User: The target is a lactococcin 972 family bacteriocin from Streptomyces: MKRTAALVTATAVLTLGTGLTTPAFASTAAITTVRYGSTEAQLDNNPGNGAASWIWVWNPVKPAAVDYEDYNGNVHRLYVDAGHAATTQPPVDIWRIRACQYETNGIGYYFCGNWS

The starting nanobody is: QVQLVESGGGLVQAGGSLRLACIASGRTFSNYNMAWFRQAPGKEREFVAAILWTEGTAYYGESVKGRFTISRDNAKNTVYLQMNRLKPEDTAVYFCAAQRRSSRRTIGIDDMDFWGQGTQVTVSS

The two are predicted to dock like this:
């Protein structure tokens, strides 16, 4: 599979009676998706499996990475080989990610898009 | 004080060519990776080209590959961007940037240590 992340299904919480809670759509898990070159990456701070956050990265043709930054300013990287996907579950919430693609022309470098 | 100053921007017809220069002062940049980024109105700044300090290895964004050439002249502390077969989509402010060699081997907007003020390139149809 090109992605290991399933579509996040919104969980509705309905309140019977006169009070209405926020619709499930307001509590829908917000998945951040970023792309750069052929790289696609995702962040979910509410993955529903008990983890604090979940990171995913994939590139069909080149080695790639996703950079992810926690709320303390630490930047981390998850690497993936060409044609594969990779995931990690950081023990903290992540406030932004960026997709990176590996390019080699002699010395290899990662080229990254903007943070999102 | 360290400065990067871009020049060579202007108005050009589609299909035309321009050569941008980035002159560095206040320090020698021969051991820095140098890059060009651009920002079109209403869009985020994006990578255009980079030239590594070792052997002049060059990298290009997909949209400019084959049309643009980055080069450097360390004796003049200058980096060039030769822009051929220009398209209206190339209209943007072009920024020169410099990065000290990094152990992470990464080029992106937040990975550059110095920026120029930019030069406008406008490509008319």
């Amino acid at each position: 599979m090109k992605r290991t992340a399933a579509l996040v299904t919104a969980t509705a919480v309905l309140t019977l009676g006169t009070g209405l809670t926020t619709p499930a759509f307001a509590s829908t898990a917000a998945i951040t998706t970023v792309r750069y070159g052929s790289t696609e990456a995702q962040l979910d701070n509410n993955p529903g499996n008990g983890a604090a956050s979940w990171i995913w990265v994939w590139n069909p043709v080149k080695p790639a990475a996703v950079d992810y930054e926690d709320y303390n300013g630490n930047v981390h990287r998850l690497y993936v080989d060409a044609g594969h996907a990779a995931t990690t579950q950081p023990p903290v919430d992540i406030w932004r990610i960026r997709a990176c693609q590996y390019e080699t022309n002699g010395i290899g470098y990662y080229f990254c898009g903007n943070w999102s | 004080q360290v400065q990067l100053v871009e020049s060579g921007g202007g108005l050009v017809q589609a299909g035309g060519s321009l050569r941008l220069a980035c002159i560095a002062s206040g320090r020698t940049f021969s051991n820095y990776n140098m890059a060009w980024f651009r920002q079109a109105p209403g869009k985020e700044r994006e990578f255009v080209a980079a030239i590594l300090w070792t052997e002049g290895t060059a990298y290009y964004g997909e949209s400019v590959k084959g049309r643009f050439t980055i080069s450097r002249d360390n004796a003049k502390n200058t980096v060039y961007l030769q822009m051929n077969r220009l398209k209206p989509e190339d209209t943007a402010v072009y920024f020169c940037a410099a990065q000290r060699r990094s152990s992470r081997r990464t080029i992106g907007i937040d990975d550059m240590d110095f920026w120029g003020q930019g030069t406008q390139v406008t490509v008319s149809s």

How does it sit?

Model: Structures and binding changes here are all computed predictions, not lab measurements. Numbering is sequential along each chain, not by antibody convention.

The binder's CDR3 loop pairs backbone to backbone with a target strand at Tyr110 and Cys112. CDR1 and CDR2 meet target Tyr109, with CDR2 also reaching the target's Asn105 loop. Framework Phe47 rests against target Phe111.

User: What happens with the binder edits Leu52Gly, Ala58Gly and Asp111Glu?

Model: Leu52 lies against target Tyr109, Ala58's backbone hydrogen-bonds to target Asn105, and Asp111 forms a salt bridge with target Arg98. The mutant is predicted to bind more weakly, so the start remains the baseline, the best design so far. The salt bridge survives, but both glycines lose the old contacts. Looser CDR2 packing may be responsible, though no edit is isolated.

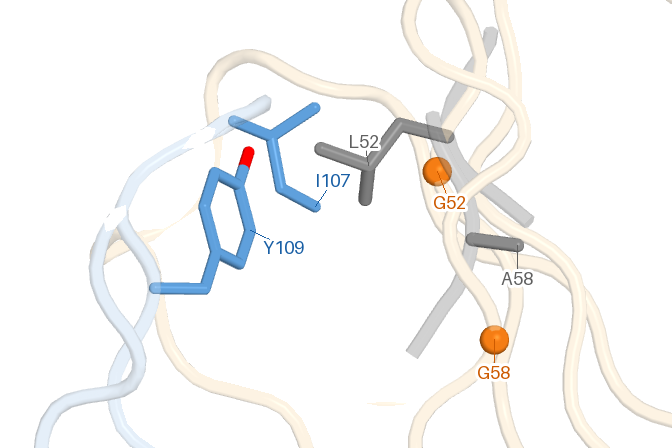
Leu52Gly and Ala58Gly near target Ile107 and Tyr109, with old side chains gray, new ones orange and target residues blue. In every panel, a dashed line is a polar contact in that particular model; the discussion ignores those that don't recur across predictions.

User: And Ala58Gln, Arg104Gln and Arg105Ser?

Model: Ala58 bonds to target Asn105, and Arg104 sits near the like charges of target Arg77 and Arg98. Arg105 touches target Ile107 and Tyr109 and pairs with the target's Tyr110 backbone. Predicted binding is about the same, and the baseline stays. Positions 58 and 105 keep their backbone bonds, suggesting that these matter more than the original side chains.

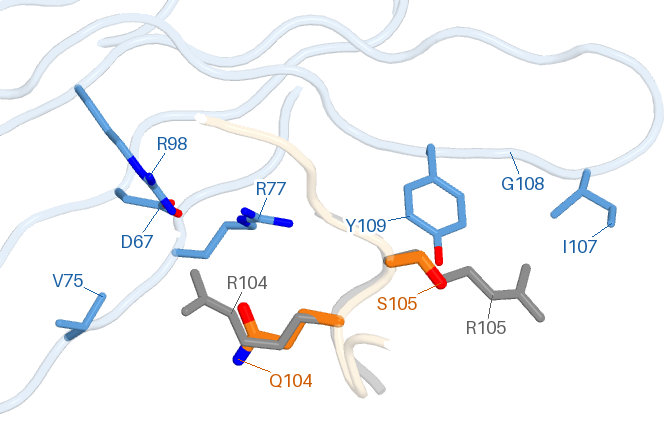
Arg105Ser and Arg104Gln with target Arg77, Arg98 and Tyr109.

User: What about Ile107Trp?

Model: The binder's Ile107 nestles against target Tyr109 and Phe111, with backbone bonds to target Tyr110 and Cys112. This mutant is predicted to bind far more weakly and has no reliable pose. Tryptophan is probably too bulky to let the backbones pair.

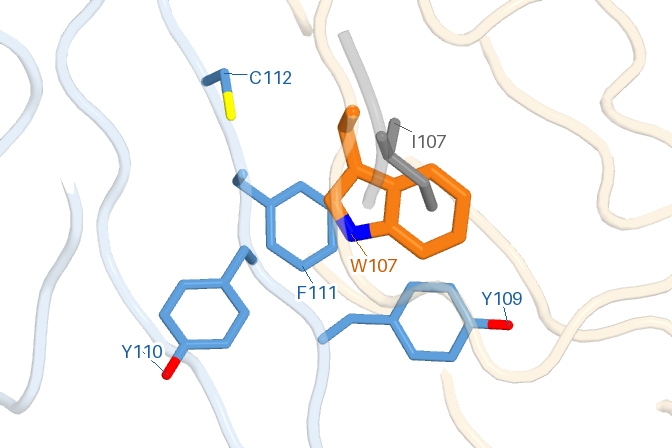
Ile107Trp laid onto the baseline pose, by target Tyr109 and Phe111.

User: Tyr59Asn, Ile107Lys and Gly108Trp together?

Model: Tyr59 spans target Glu103 through Asn105 and Phe111, binder Ile107 grips the strand, and binder Gly108 grazes target Cys112. Much weaker binding is predicted, with no dependable placement. Replacing two well-packed side chains could explain it, but the blame cannot be apportioned.

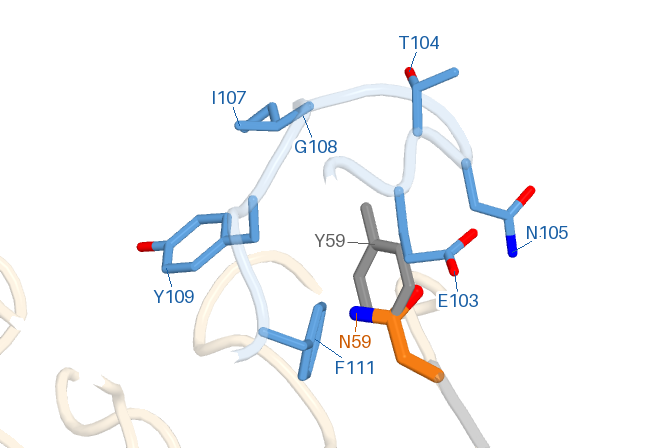
Tyr59Asn laid onto the baseline pose, by target Glu103, Asn105 and Phe111.

User: How does Asp110Val fare?

Model: Asp110 forms a salt bridge with target Arg96 and both touches and hydrogen-bonds to target Trp115. With valine, the nanobody is predicted to bind far more weakly. Contact with Trp115 persists, so the lost polar interactions are the likely cost.

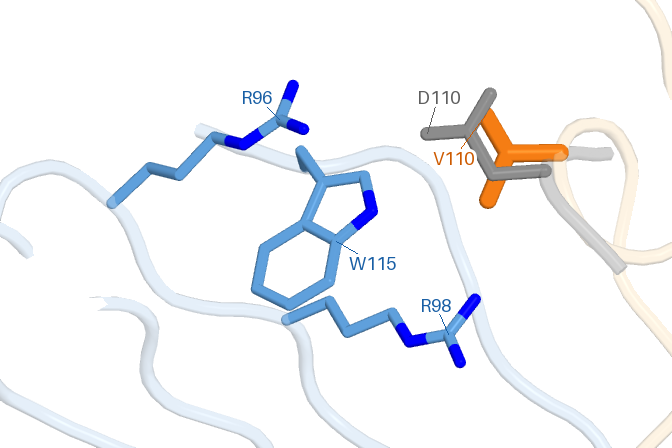
Asp110Val with target Arg96, Arg98 and Trp115.

User: And Arg105Ile?

Model: Arg105 lies along target Ile107 and Tyr109, its backbone bonded to target Tyr110. The prediction is much weaker binding, without a trustworthy pose. Since serine is tolerated in a combined mutant, isoleucine's branching next to the backbone may be what disturbs the pairing.

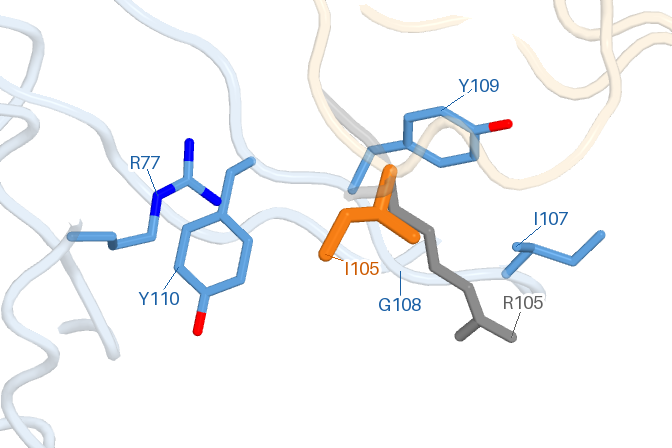
Arg105Ile with target Ile107, Tyr109 and Tyr110.

User: What about Gly56Asp, Thr57Pro and Arg105Gly?

Model: Gly56 has no lasting contact, Thr57 touches target Asn105, and Arg105 lies along the target strand. This mutant is predicted to bind more tightly and becomes the baseline. Asp56 brushes Asn105, Pro57 rests against it, and Gly105 keeps the backbone bond to target Tyr110. Proline may steady CDR2, or glycine may ease the pairing, but no single edit can be credited.

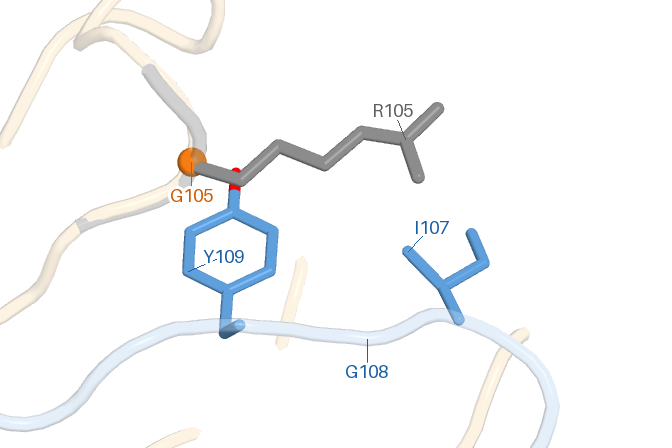
Arg105Gly with target Ile107, Gly108 and Tyr109.

User: From there, Asn33Asp?

Model: Asn33, in CDR1, hydrogen-bonds to target Tyr109. The mutant is predicted to bind far more weakly. Aspartate keeps a hydrogen bond and adds packing there, so the contacts don't explain the drop. Partly burying a charge may be costly.

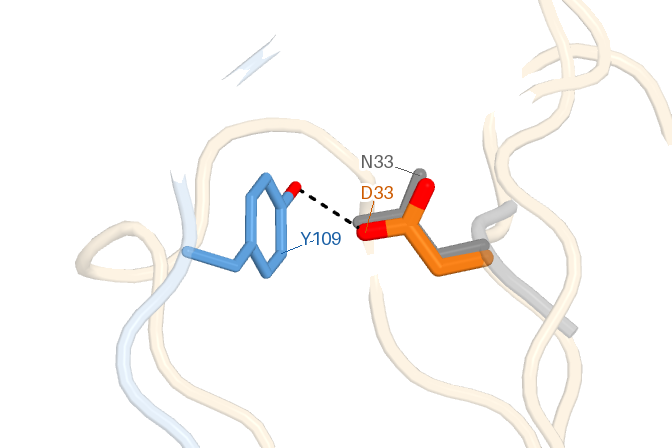
Asn33Asp beside target Tyr109.

User: What does Thr106Trp do?

Model: Thr106, in CDR3, hydrogen-bonds to target Arg77. Predicted binding weakens sharply, and no convincing pose emerges. A large ring between two backbone-paired residues may push the loop off the strand.

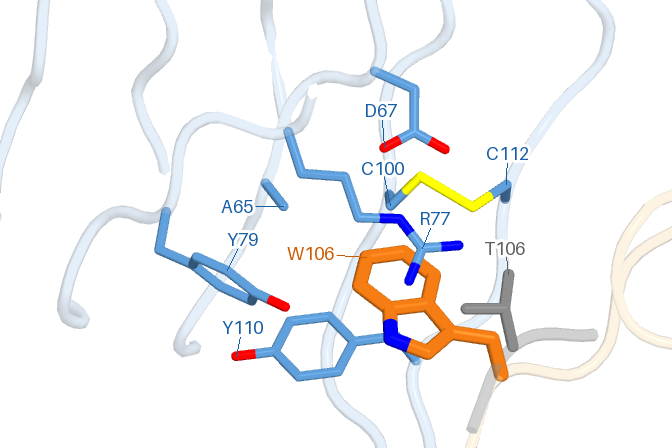
Thr106Trp with target Arg77, Tyr110 and Cys112.

User: And Thr54Ile?

Model: Thr54, in CDR2, only skims target Ile107. This version is predicted to bind much more weakly. Isoleucine packs more fully there, and contacts appear elsewhere, while binder Glu44 loses its packing against target Asn114. These shifts offer no clear explanation.

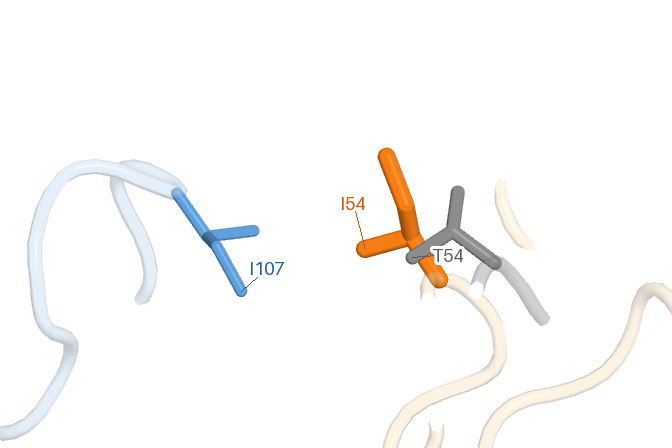
Thr54Ile beside target Ile107.

User: How about Gly108Glu?

Model: The binder's Gly108 lightly touches target Cys112. Far weaker binding is predicted, and the placement is uncertain. Although target arginines are nearby, there may be no room for a side chain, or the loop may need glycine's flexibility.

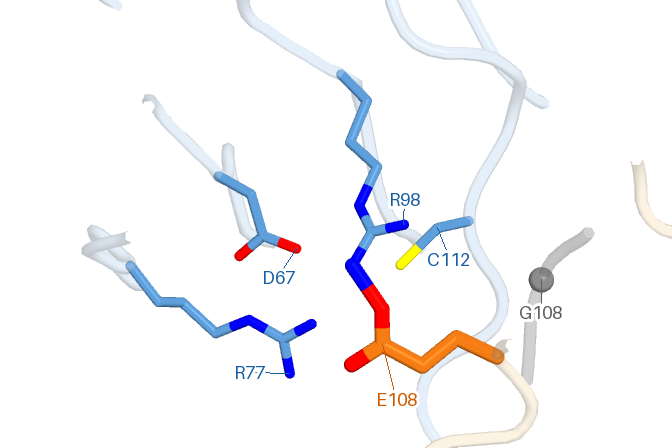
Gly108Glu with target Arg77, Arg98 and Cys112.

User: Leu52Arg?

Model: In this baseline, Leu52 sits against target Ile107 and Tyr109. The mutant is predicted to bind far more weakly, with no settled pose. A long, charged side chain probably suits this hydrophobic patch poorly.

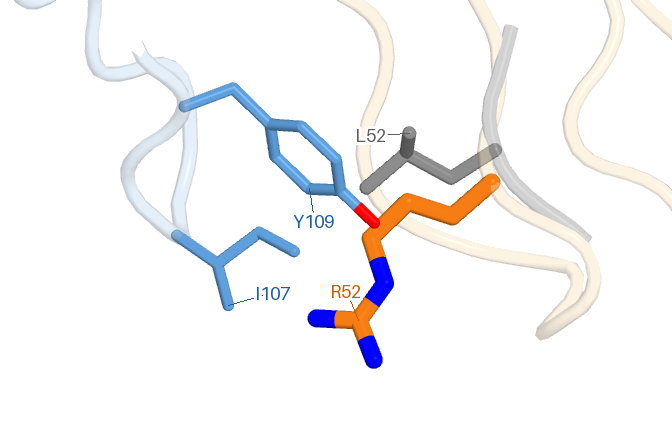
Leu52Arg with target Ile107 and Tyr109.

User: And Leu52Phe?

Model: The same two leucine contacts are at stake, and predicted binding is again much weaker. Phenylalanine keeps target Tyr109 but loses target Ile107, and polar contacts gained elsewhere don't compensate. Shape seems to matter as well as hydrophobicity.

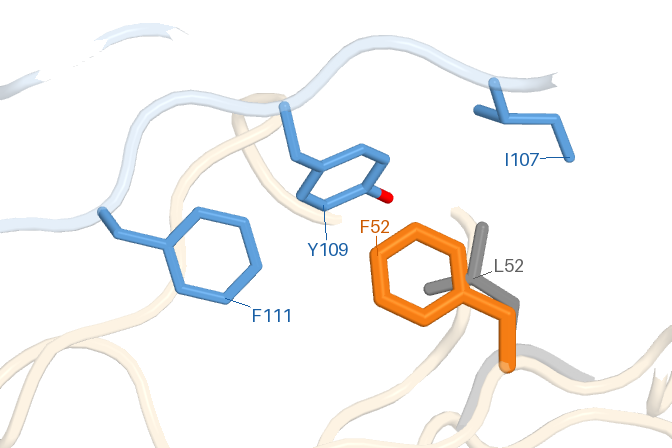
Leu52Phe with target Ile107, Tyr109 and Phe111.

User: What happens with Ile109Pro?

Model: Ile109, in CDR3, makes glancing contact with target Asn114. With proline, the nanobody is predicted to bind more tightly, and the edit joins the baseline. Pro109 settles against target Gly113. Its ring may fit that exposed backbone while stiffening the loop.

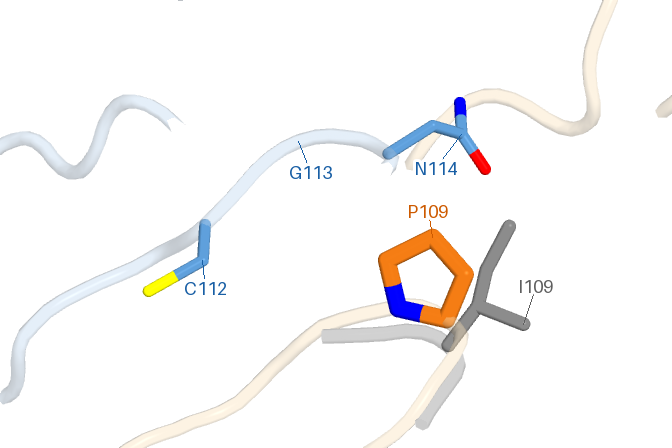
Ile109Pro with target Cys112, Gly113 and Asn114.

User: And Ser103Arg?

Model: Ser103, in CDR3, has no consistent target contact. Tighter binding is predicted, so this edit is carried forward too. Arginine only grazes target Val75, which hardly explains the gain.

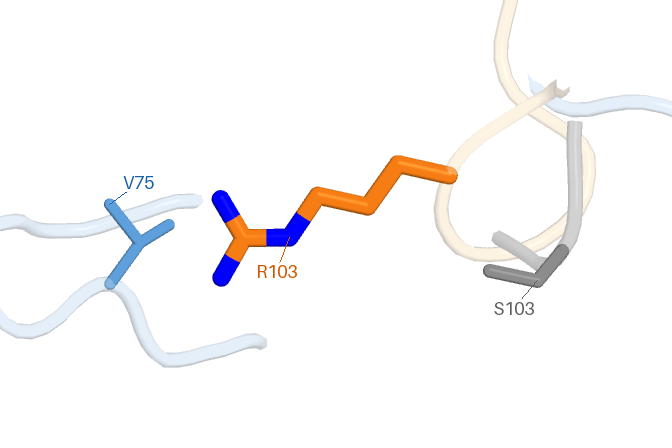
Ser103Arg near target Val75, with the old binder laid onto the new pose.

User: What about Arg101Pro?

Model: Arg101, also in CDR3, makes no stable contact with the target. Predicted binding is essentially unchanged, and the baseline stays. Proline brushes target Tyr109, and binder Arg104 gains a salt bridge with target Asp67, to no evident benefit.

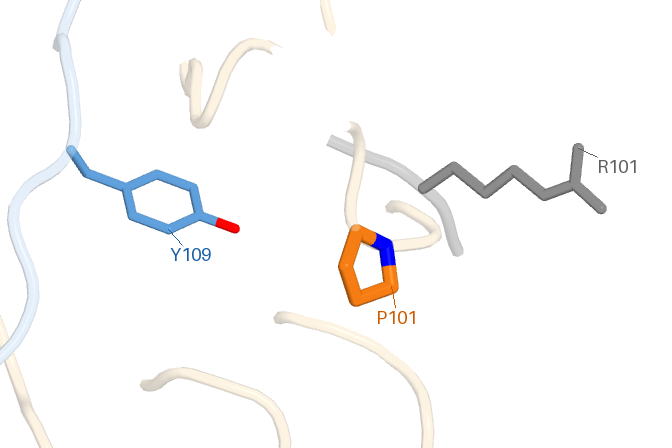
Arg101Pro near target Tyr109.

User: Which design comes out best?

Model: The one carrying Gly56Asp, Thr57Pro, Ser103Arg, Arg105Gly and Ile109Pro, which is predicted to bind far more tightly than the start, with a confidently modelled interface: QVQLVESGGGLVQAGGSLRLACIASGRTFSNYNMAWFRQAPGKEREFVAAILWTEDPAYYGESVKGRFTISRDNAKNTVYLQMNRLKPEDTAVYFCAAQRRSRRGTIGPDDMDFWGQGTQVTVSS

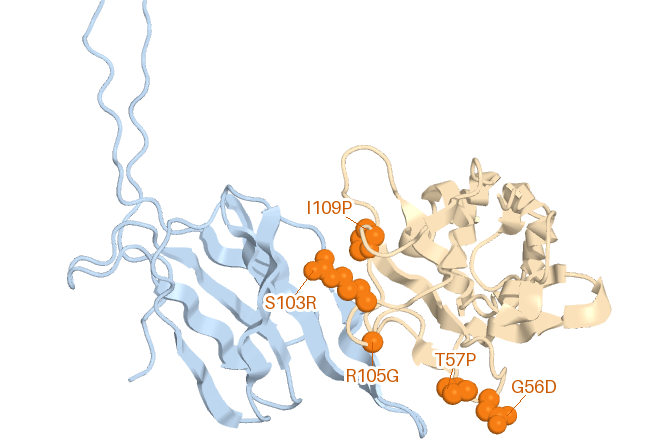
The final complex, target pale blue and binder pale orange, with side chains that differ from the start as orange spheres.

User: What does this target want from a binder?

Model: The predictions favor a CDR3 whose backbone pairs with target Tyr110 and Cys112. On the binder, that goes with glycine at 105, though serine and arginine appear tolerated, a small polar Thr106 for target Arg77, a hydrophobic Ile107 for target Tyr109 and Phe111, and then Gly108 and Pro109. Binder position 110 prefers aspartate to valine beside target Trp115, although its salt bridge to target Arg96 is absent from the final model. Binder Asp111 supplies an acid for target Arg98, and Arg103 on the binder helps for unclear reasons.

Outside CDR3, the favored binder keeps neutral Asn33 and aliphatic Leu52 against target Tyr109. Its aromatic Phe47 and Tyr59 cover target Phe111, though neither is edited alone.

The predictions disfavor tryptophan at binder positions 106 and 107, isoleucine at 54 and 105, acids at 33 and 108, and arginine or phenylalanine at 52. Extra contacts alone are a poor guide, and preserving the close fit along the strand appears to count for more.